Our target was the molybdopterin synthase sulfur carrier subunit: MTPKNYFKILFFGRLRDFSKNIKNEIPVSDEIKCVEDVILYLDTLNPYLGKELRKPFTLVSVNKNLVKTDFPIVGGEEVAFLPPVTGG

We began with this antibody Fv, its heavy chain (HC) and light chain (LC) each numbered sequentially: VH: QVQLVQSGAEVKKPGASVKVSCKASGYTFTDHAMHWVRQAPGQGLEWMGYIHPQGGPTSYHQNFKDRVTMTRDTSISTAYMELSRLRSDDTAVYYCARLPSRSSDTPGRDIWGQGTTVTVSS VL: DIVMSQSPSSLSASVGDRVTITCKSSQSLFYKLRGKNLLAWYQQKPGKSPKLLIYWADKLQSGVPDRFSGSGSGTDFTLTISSLQPEDFATYYCQQYYRQYTFGQGTKLEIK

A model of the two together, with the target as the first chain:
């Protein structure tokens, strides 16, 4: 069940090391309307994860499409974070 | 040099549809949502909705959601707003705009098109 | 829908006056995750597109004279012009961007 009351959150690569205590769903609310809101929310749960998500060239996708942080979300989307290409 | 240039004025009969275009230049079109705002003669500003050019997700104000369609063509950096089943109270100037968003510490300068006058008369 | 109410609808003032315009929202615009109020102020002159003055309720947009200022939090917000100039004759709008976007009905500022 992928209820519209939640966003599904995925972490890839080294980001999994910072997200072990983070549930893979977060509830929809008026505080979360775009990708940047998700990053700020995750920062409140784990500041080390939040720092990693804000590093240059960290990629984010919504339903498997790469987006910028102002990309809107409404509920039921899959938001995935990918580290930058190796070397950094 | 950043600008939004809209299509020209339109005169329509009740029941018709209108499609207004908005061509962006001087910035990366796909990085920012495009908003549509209208203003009836002598009245205030009324937000209609936005489209994000990447992927095309939209958000429509409930007053318009049954009649408005917002689209874009990223190959020519152009957004479109189509309003159907026009009524006389849809007579207004229609603006496309980049507006402040919650996603940035420094939301950058707002940008407004010049406006497109749509007149709906029997 | 978040309703935005401006007061007054219109006012007359003289060059050099201090002017205040108030804006009230039907629910809080305080964005907890960033500690900002998602409220903007615009100026519109006759026949022209609107121009952003203030965002985050109190942050002056680049290129806007510092006689303009914004204040308030939560549901109650104020735009102040500390010393009115002839070019400030315009209509002013507040606008929330917390949940979708809603403009106030506007305040027409006329010079006496």
């Amino acid at each position: 069940m992928t209820p519209k009351n939640y966003f599904k959150i995925l972490f890839f690569g080294r980001l999994r090391d910072f997200s072990k205590n983070i549930k893979n769903e977060i509830p929809v609310s008026d505080e979360i309307k775009c990708v940047e809101d998700v990053i700020l929310y995750l920062d409140t749960l784990n500041p080390y994860l939040g720092k990693e998500l804000r590093k240059p060239f960290t990629l984010v996708s919504v339903n498997k499409n790469l987006v910028k942080t102002d990309f809107p979300i409404v509920g039921g989307e899959e938001v995935a974070f990918l580290p930058p290409v190796t070397g950094g | 040099q950043v600008q939004l240039v809209q299509s020209g004025a339109e005169v329509k009969k009740p029941g018709a549809s209108v499609k207004v275009s908005c061509k962006a230049s001087g910035y990366t079109f796909t990085d920012h949502a495009m908003h549509w705002v209208r203003q009836a003669p002598g009245q205030g500003l009324e937000w209609m909705g936005y489209i994000h050019p990447q992927g095309g997700p939209t958000s429509y104000h409930q007053n318009f959601k049954d009649r408005v369609t917002m689209t874009r063509d990223t190959s020519i950096s152009t957004a479109y707003m189509e309003l159907s089943r026009l009524r006389s109270d849809d007579t207004a100037v229609y603006y496309c705009a980049r507006l402040p968003s919650r996603s940035s510490d420094t939301p950058g300068r707002d940008i407004w098109g010049q406006g497109t006058t749509v007149t709906v008369s029997s | 829908d978040i309703v935005m109410s401006q007061s007054p609808s219109s006012l007359s003032a003289s060059v050099g006056d201090r002017v205040t315009i108030t804006c009230k929202s039907s629910q809080s615009l305080f964005y907890k995750l960033r500690g900002k109020n998602l409220l903007a102020w615009y100026q519109q002159k006759p026949g022209k597109s609107p121009k952003l003055l203030i965002y985050w309720a109190d942050k002056l947009q680049s290129g806007v004279p510092d006689r303009f200022s914004g204040s308030g939090s939560g549901t109650d917000f104020t735009l102040t012009i500390s010393s009115l100039q002839p070019e400030d004759f315009a209509t002013y709008y507040c606008q929330q961007y917390y949940r979708q976007y809603t403009f106030g009905q506007g305040t027409k500022l006329e010079i006496k």

Every structure and outcome here was predicted rather than measured, and real binding may differ.

The first mutant was HC p.Ser103Asn + HC p.Ser104Asn, and here's the takeaway: predicted binding deteriorated. HC Ser103 had rested against target Asp70, while the backbone of HC Ser104 hydrogen-bonded to target Glu36. With the asparagines, no reliable pose emerged. Perhaps the larger amides fitted poorly so close to the target. The starting design remained our best so far, the incumbent.

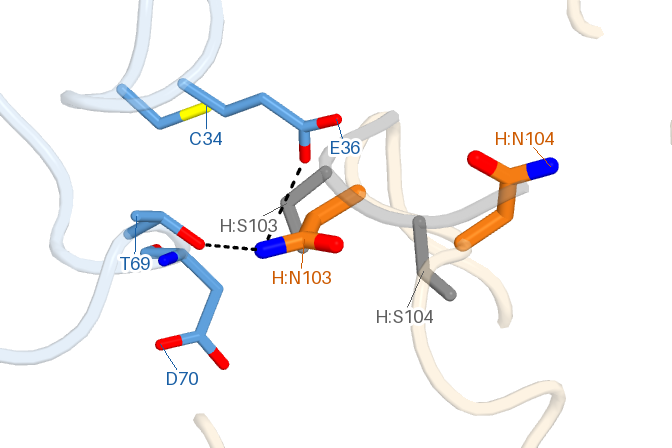
HC p.Ser103Asn + HC p.Ser104Asn, with old side chains in gray, new ones in orange, and target residues including Glu36 and Asp70 in blue. These views use one predicted model apiece and draw its polar contacts as dashes; some don't hold up in repeat predictions, and the text doesn't count them.

If I had to sum up the prediction for HC p.His52Tyr + LC p.Leu33Lys in a word, it'd be worse. HC His52 had hydrogen-bonded to target Asp70, and LC Leu33 had nestled against target Glu31, Leu40 and Tyr41. The mutant couldn't be placed with confidence. Lysine may have been ill suited to that partly hydrophobic patch, though neither substitution was tested alone.

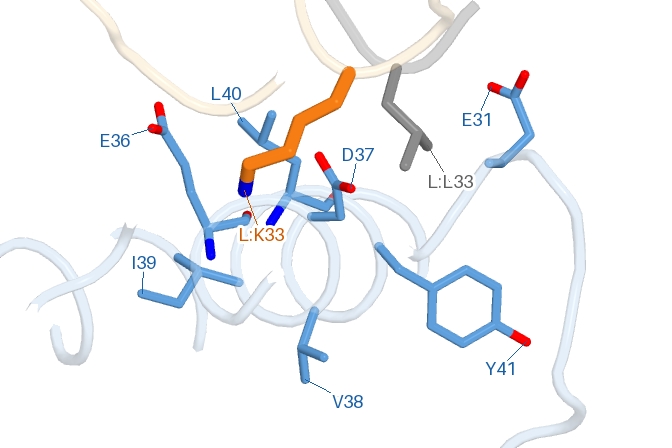
LC p.Leu33Lys, laid onto the earlier design's pose, near target Glu31, Leu40 and Tyr41.

For modelled binding, HC p.Asp31Lys + LC p.Tyr98His was neutral. HC Asp31 had leaned on target Lys68, which the new lysine only grazed. LC His98 kept the tyrosine's contact with target Asp30 but lost its hydrogen bond to target Glu31. Elsewhere, HC Arg102 lost its hydrogen bond to the target's Asp30 backbone. Those losses seemed tolerable, and the incumbent stayed.

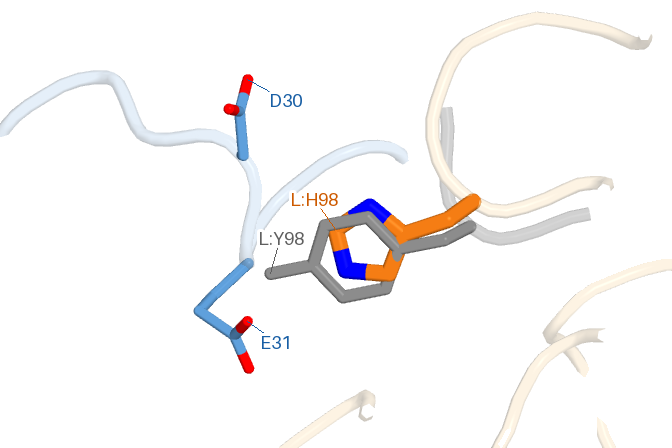
LC p.Tyr98His beside target Asp30 and Glu31.

Here's the takeaway for HC p.Pro57Asn + HC p.Ser103Asp: predicted binding deteriorated sharply. HC Pro57 had lain against target Phe71 and Pro72, and HC Ser103 against target Asp70. The new pose was uncertain, but I can suggest two possible costs: a nonpolar ring became a polar amide, and a negative charge arrived beside an acidic surface.

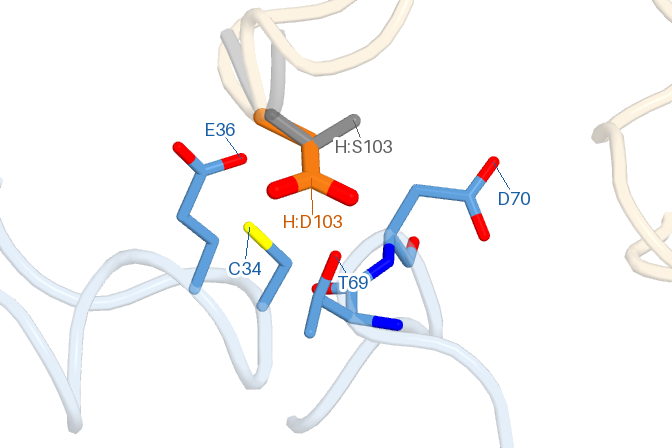
HC p.Ser103Asp, laid onto the earlier design's pose, near target Glu36 and Asp70.

If I had to sum up HC p.Ala33Trp + LC p.Tyr31Arg, the prediction was much worse. HC Ala33 had just brushed target Asp70. LC Tyr31 had touched target Glu31, Asp37 and Leu40, hydrogen-bonding to the aspartate. No convincing complex came back. Tryptophan may have been too bulky, or arginine a poor fit despite the acids around it.

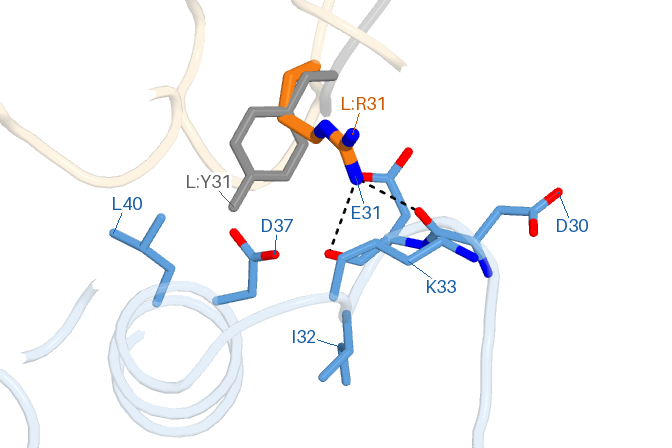
LC p.Tyr31Arg among target Glu31, Asp37 and Leu40.

For predicted binding, LC p.Arg99Met was detrimental. This arginine, in CDR-L3, had formed a salt bridge with target Asp30. Methionine still reached the aspartate but had no charge to offer it. Since this substitution came alone, I took it as good evidence that the charge pairing mattered.

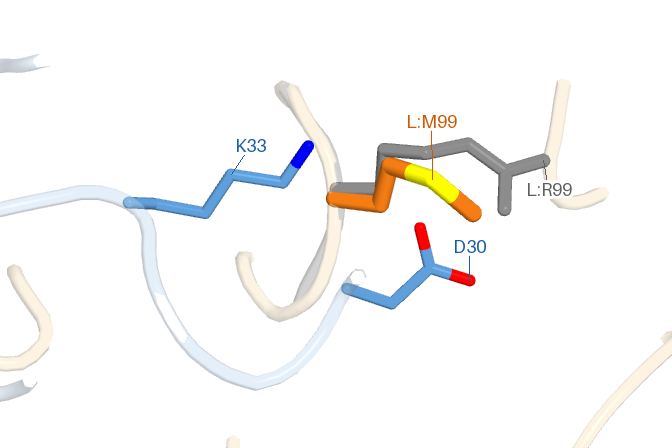
LC p.Arg99Met beside target Asp30 and Lys33.

The takeaway for LC p.Gln27His + LC p.Tyr98His was that computed binding held steady. LC Gln27 had only skimmed target Asp30, and its replacement made no lasting contact. LC His98 again stayed against target Asp30 without the hydrogen bond to target Glu31, suggesting that bond contributed little. The incumbent was unchanged.

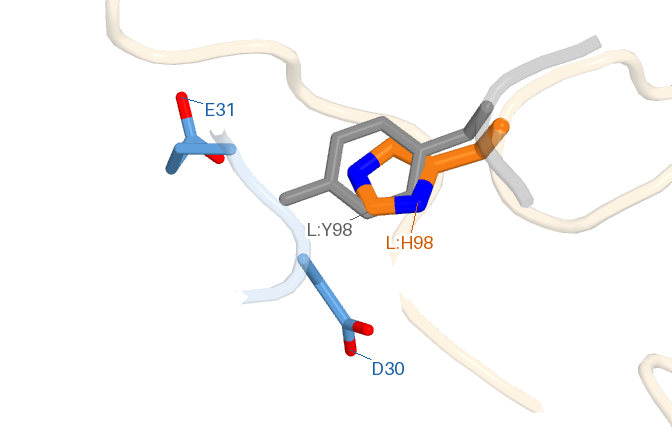
LC p.Tyr98His with target Asp30 and Glu31.

Summing up HC p.Tyr50Leu + LC p.Arg34Tyr, I'd call the prediction far worse. HC Tyr50 had sat against target Pro72, and LC Arg34 had made a salt bridge with target Glu36. The mutant found no dependable pose. Tyrosine couldn't have preserved that charge pair, and the shorter leucine may have fallen short of the proline, so either could have hurt.

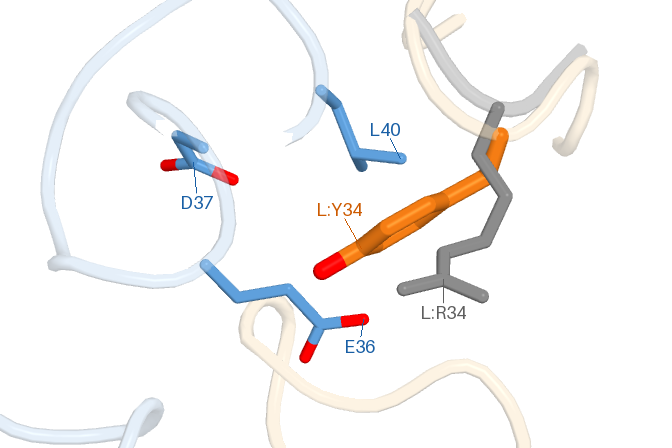
LC p.Arg34Tyr, laid onto the earlier design's pose, near target Glu36, Asp37 and Leu40.

For modelled binding, HC p.His52Tyr + HC p.Asp105Lys was strongly beneficial. HC Tyr52 kept the histidine's hydrogen bond to target Asp70 and its contacts with target Phe71 and Pro72, and now pressed against the aspartate too. HC Asp105 had lacked a stable partner, whereas lysine formed a salt bridge with target Asp70, despite the positive charge of target Lys68 nearby.

Fuller packing and better charge matching were both plausible reasons. You'll remember this tyrosine from a losing pair, a reminder that a pair's result needn't describe each member. This mutant became the incumbent, and both substitutions were carried forward.

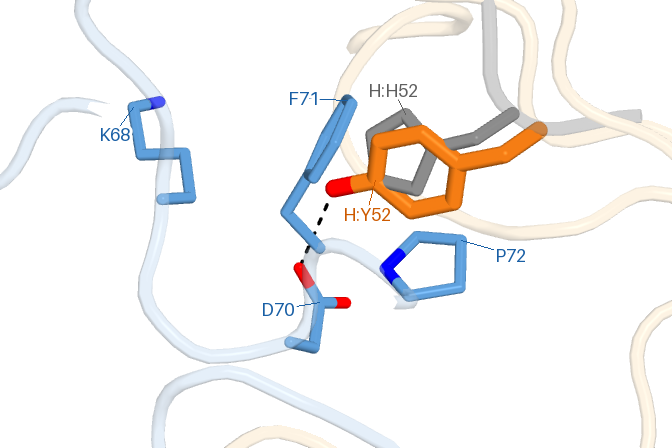
HC p.His52Tyr beside target Asp70, Phe71 and Pro72.

Here's the takeaway for HC p.Gln54Tyr + LC p.Tyr98His: expected binding deteriorated. Like the glutamine, HC Tyr54 hydrogen-bonded to the target's Leu66 backbone and touched target Val67, and it also reached target Phe71. LC His98 lost the bond to target Glu31, as it had in the neutral mutants. That cast some suspicion on HC Tyr54, but the contacts didn't explain the decline.

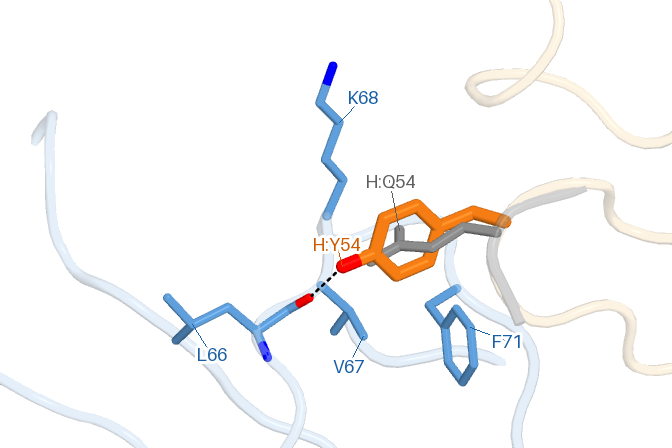
HC p.Gln54Tyr beside target Leu66, Val67 and Phe71.

My one word for the prediction on HC p.Ser103Pro + LC p.Arg34Gln would be worse. In the incumbent, HC Ser103 hydrogen-bonded to target Glu36 and touched target Asp70. Proline, with no hydroxyl, instead lay against target Cys34, Glu36, Asp37 and Leu40. Meanwhile, LC Gln34 lost the arginine's salt bridge to target Glu36 and found no steady partner. Apparently, extra packing couldn't replace polar interactions with that glutamate.

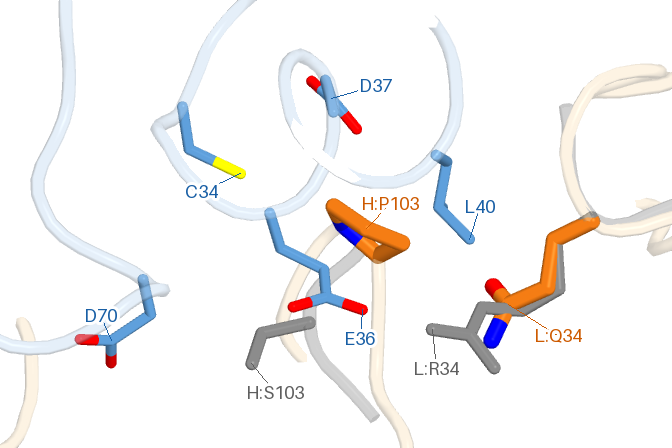
HC p.Ser103Pro + LC p.Arg34Gln around target Glu36, Asp37 and Leu40.

For predicted binding, HC p.Gln54Phe + HC p.Gly55Leu was beneficial. HC Phe54 gave up the glutamine's hydrogen bond to the target's Leu66 backbone, kept contact with target Val67 and added target Phe71. Where glycine had made no consistent contact, HC Leu55 met target Asn65 and Phe71.

Covering this largely nonpolar patch probably helped. But tyrosine at HC position 54 had made similar packing contacts in a losing mutant, so I couldn't credit the ring alone. Both substitutions joined the incumbent.

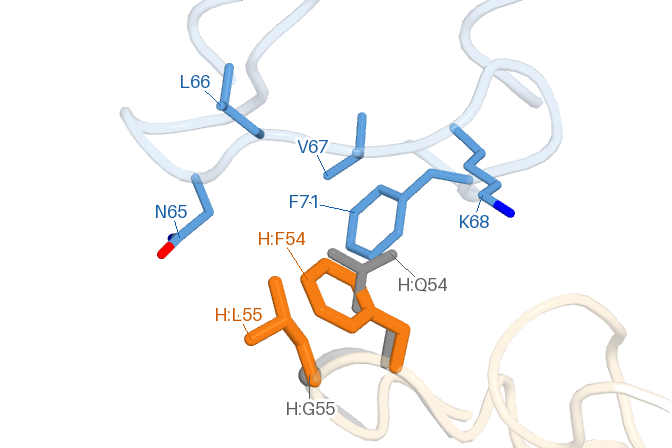
HC p.Gln54Phe + HC p.Gly55Leu beside target Asn65, Val67 and Phe71.

The takeaway for HC p.Arg102Glu was that modelled binding deteriorated. This CDR-H3 arginine had hydrogen-bonded to the backbone of target Asp30 and Glu31 and formed a salt bridge with target Asp37. Glutamate kept only the packing against target Lys33 and brought a like charge close to that Asp37. LC Arg34 picked up a salt bridge to the aspartate, apparently without making up the loss.

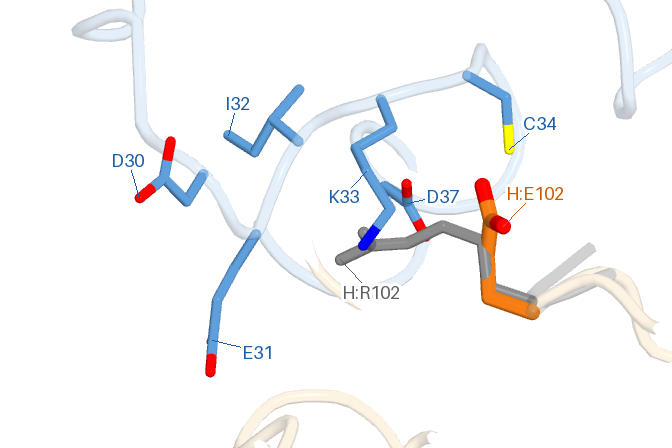
HC p.Arg102Glu among target Asp30, Glu31, Lys33 and Asp37.

If I had to sum up the computed effect of HC p.His32Phe in a word, it'd be neutral. Neither ring at this CDR-H1 position made sustained contact with the target, so there was presumably little to gain or lose. The incumbent kept its histidine.

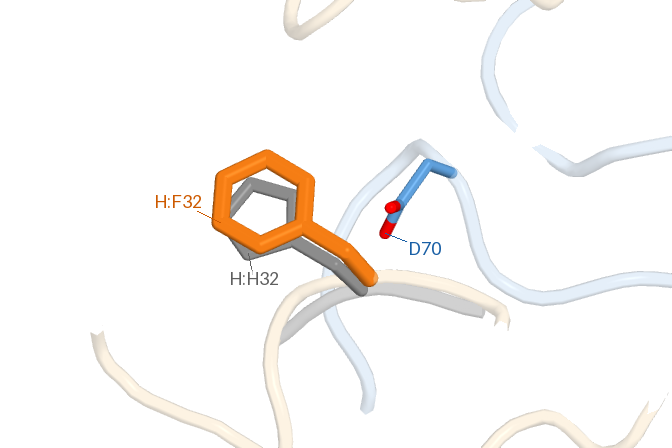
HC p.His32Phe shown with target Asp70.

For predicted binding, LC p.Tyr31His was beneficial. The tyrosine had touched target Glu31 and Asp37, hydrogen-bonding to the latter. Histidine let go of the aspartate, stayed against the glutamate and hydrogen-bonded to its backbone. The neighbours adjusted too: LC Leu33 lost its packing against both acids, LC Arg34 gained a salt bridge with target Asp37, and HC Arg102 reached target Cys34. The smaller ring may have freed the aspartate for LC Arg34. This mutant became the incumbent.

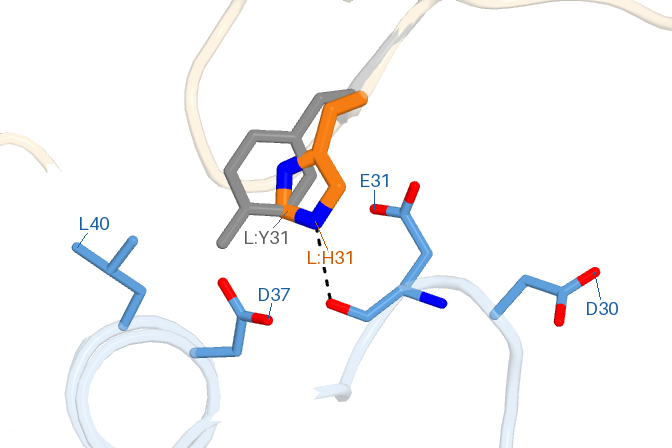
LC p.Tyr31His among target Glu31, Asp37 and Leu40.

That was also the best design overall, predicted to bind far better than the start. It carried HC p.His52Tyr + HC p.Gln54Phe + HC p.Gly55Leu + HC p.Asp105Lys + LC p.Tyr31His, and its interface was modelled with confidence.

Its sequence was: VH: QVQLVQSGAEVKKPGASVKVSCKASGYTFTDHAMHWVRQAPGQGLEWMGYIYPFLGPTSYHQNFKDRVTMTRDTSISTAYMELSRLRSDDTAVYYCARLPSRSSKTPGRDIWGQGTTVTVSS VL: DIVMSQSPSSLSASVGDRVTITCKSSQSLFHKLRGKNLLAWYQQKPGKSPKLLIYWADKLQSGVPDRFSGSGSGTDFTLTISSLQPEDFATYYCQQYYRQYTFGQGTKLEIK

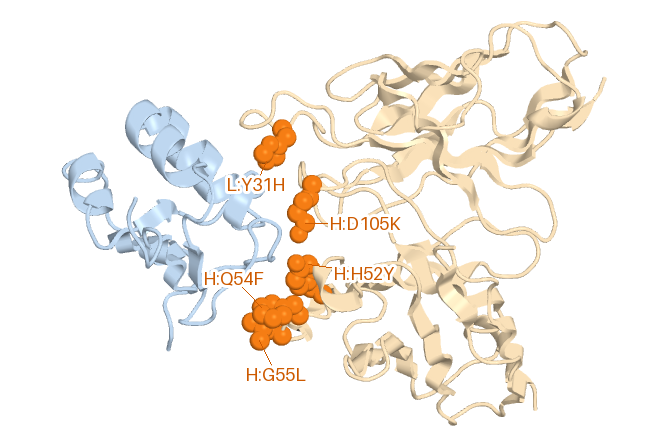
The whole final complex, with the target in pale blue, the binder in pale orange, and side chains that differ from the start as orange spheres.

So what did this target want from a binder? Along its acidic surface, the predictions favored arginines: LC Arg99 facing target Asp30, HC Arg102 facing target Asp37, and LC Arg34 spanning target Glu36 and Asp37. They favored compact hydrogen-bonding residues alongside, with HC Ser103 and Ser104 at target Glu36 and LC His31 at the target's Glu31 backbone. HC Lys105 came with the largest gain, though its salt bridge wasn't among the final contacts.

Around target Val67, Phe71 and Pro72, the predictions favored aromatic and nonpolar side chains, supplied by HC Tyr52, Phe54, Leu55 and Pro57. LC Leu33 played a similar part at target Leu40 and Tyr41.

Remembering that many substitutions came in pairs, I'd say the predictions argued against removing those arginines, putting acids at HC positions 102 or 103, enlarging the CDR-H3 serines, or making the nonpolar contacts polar.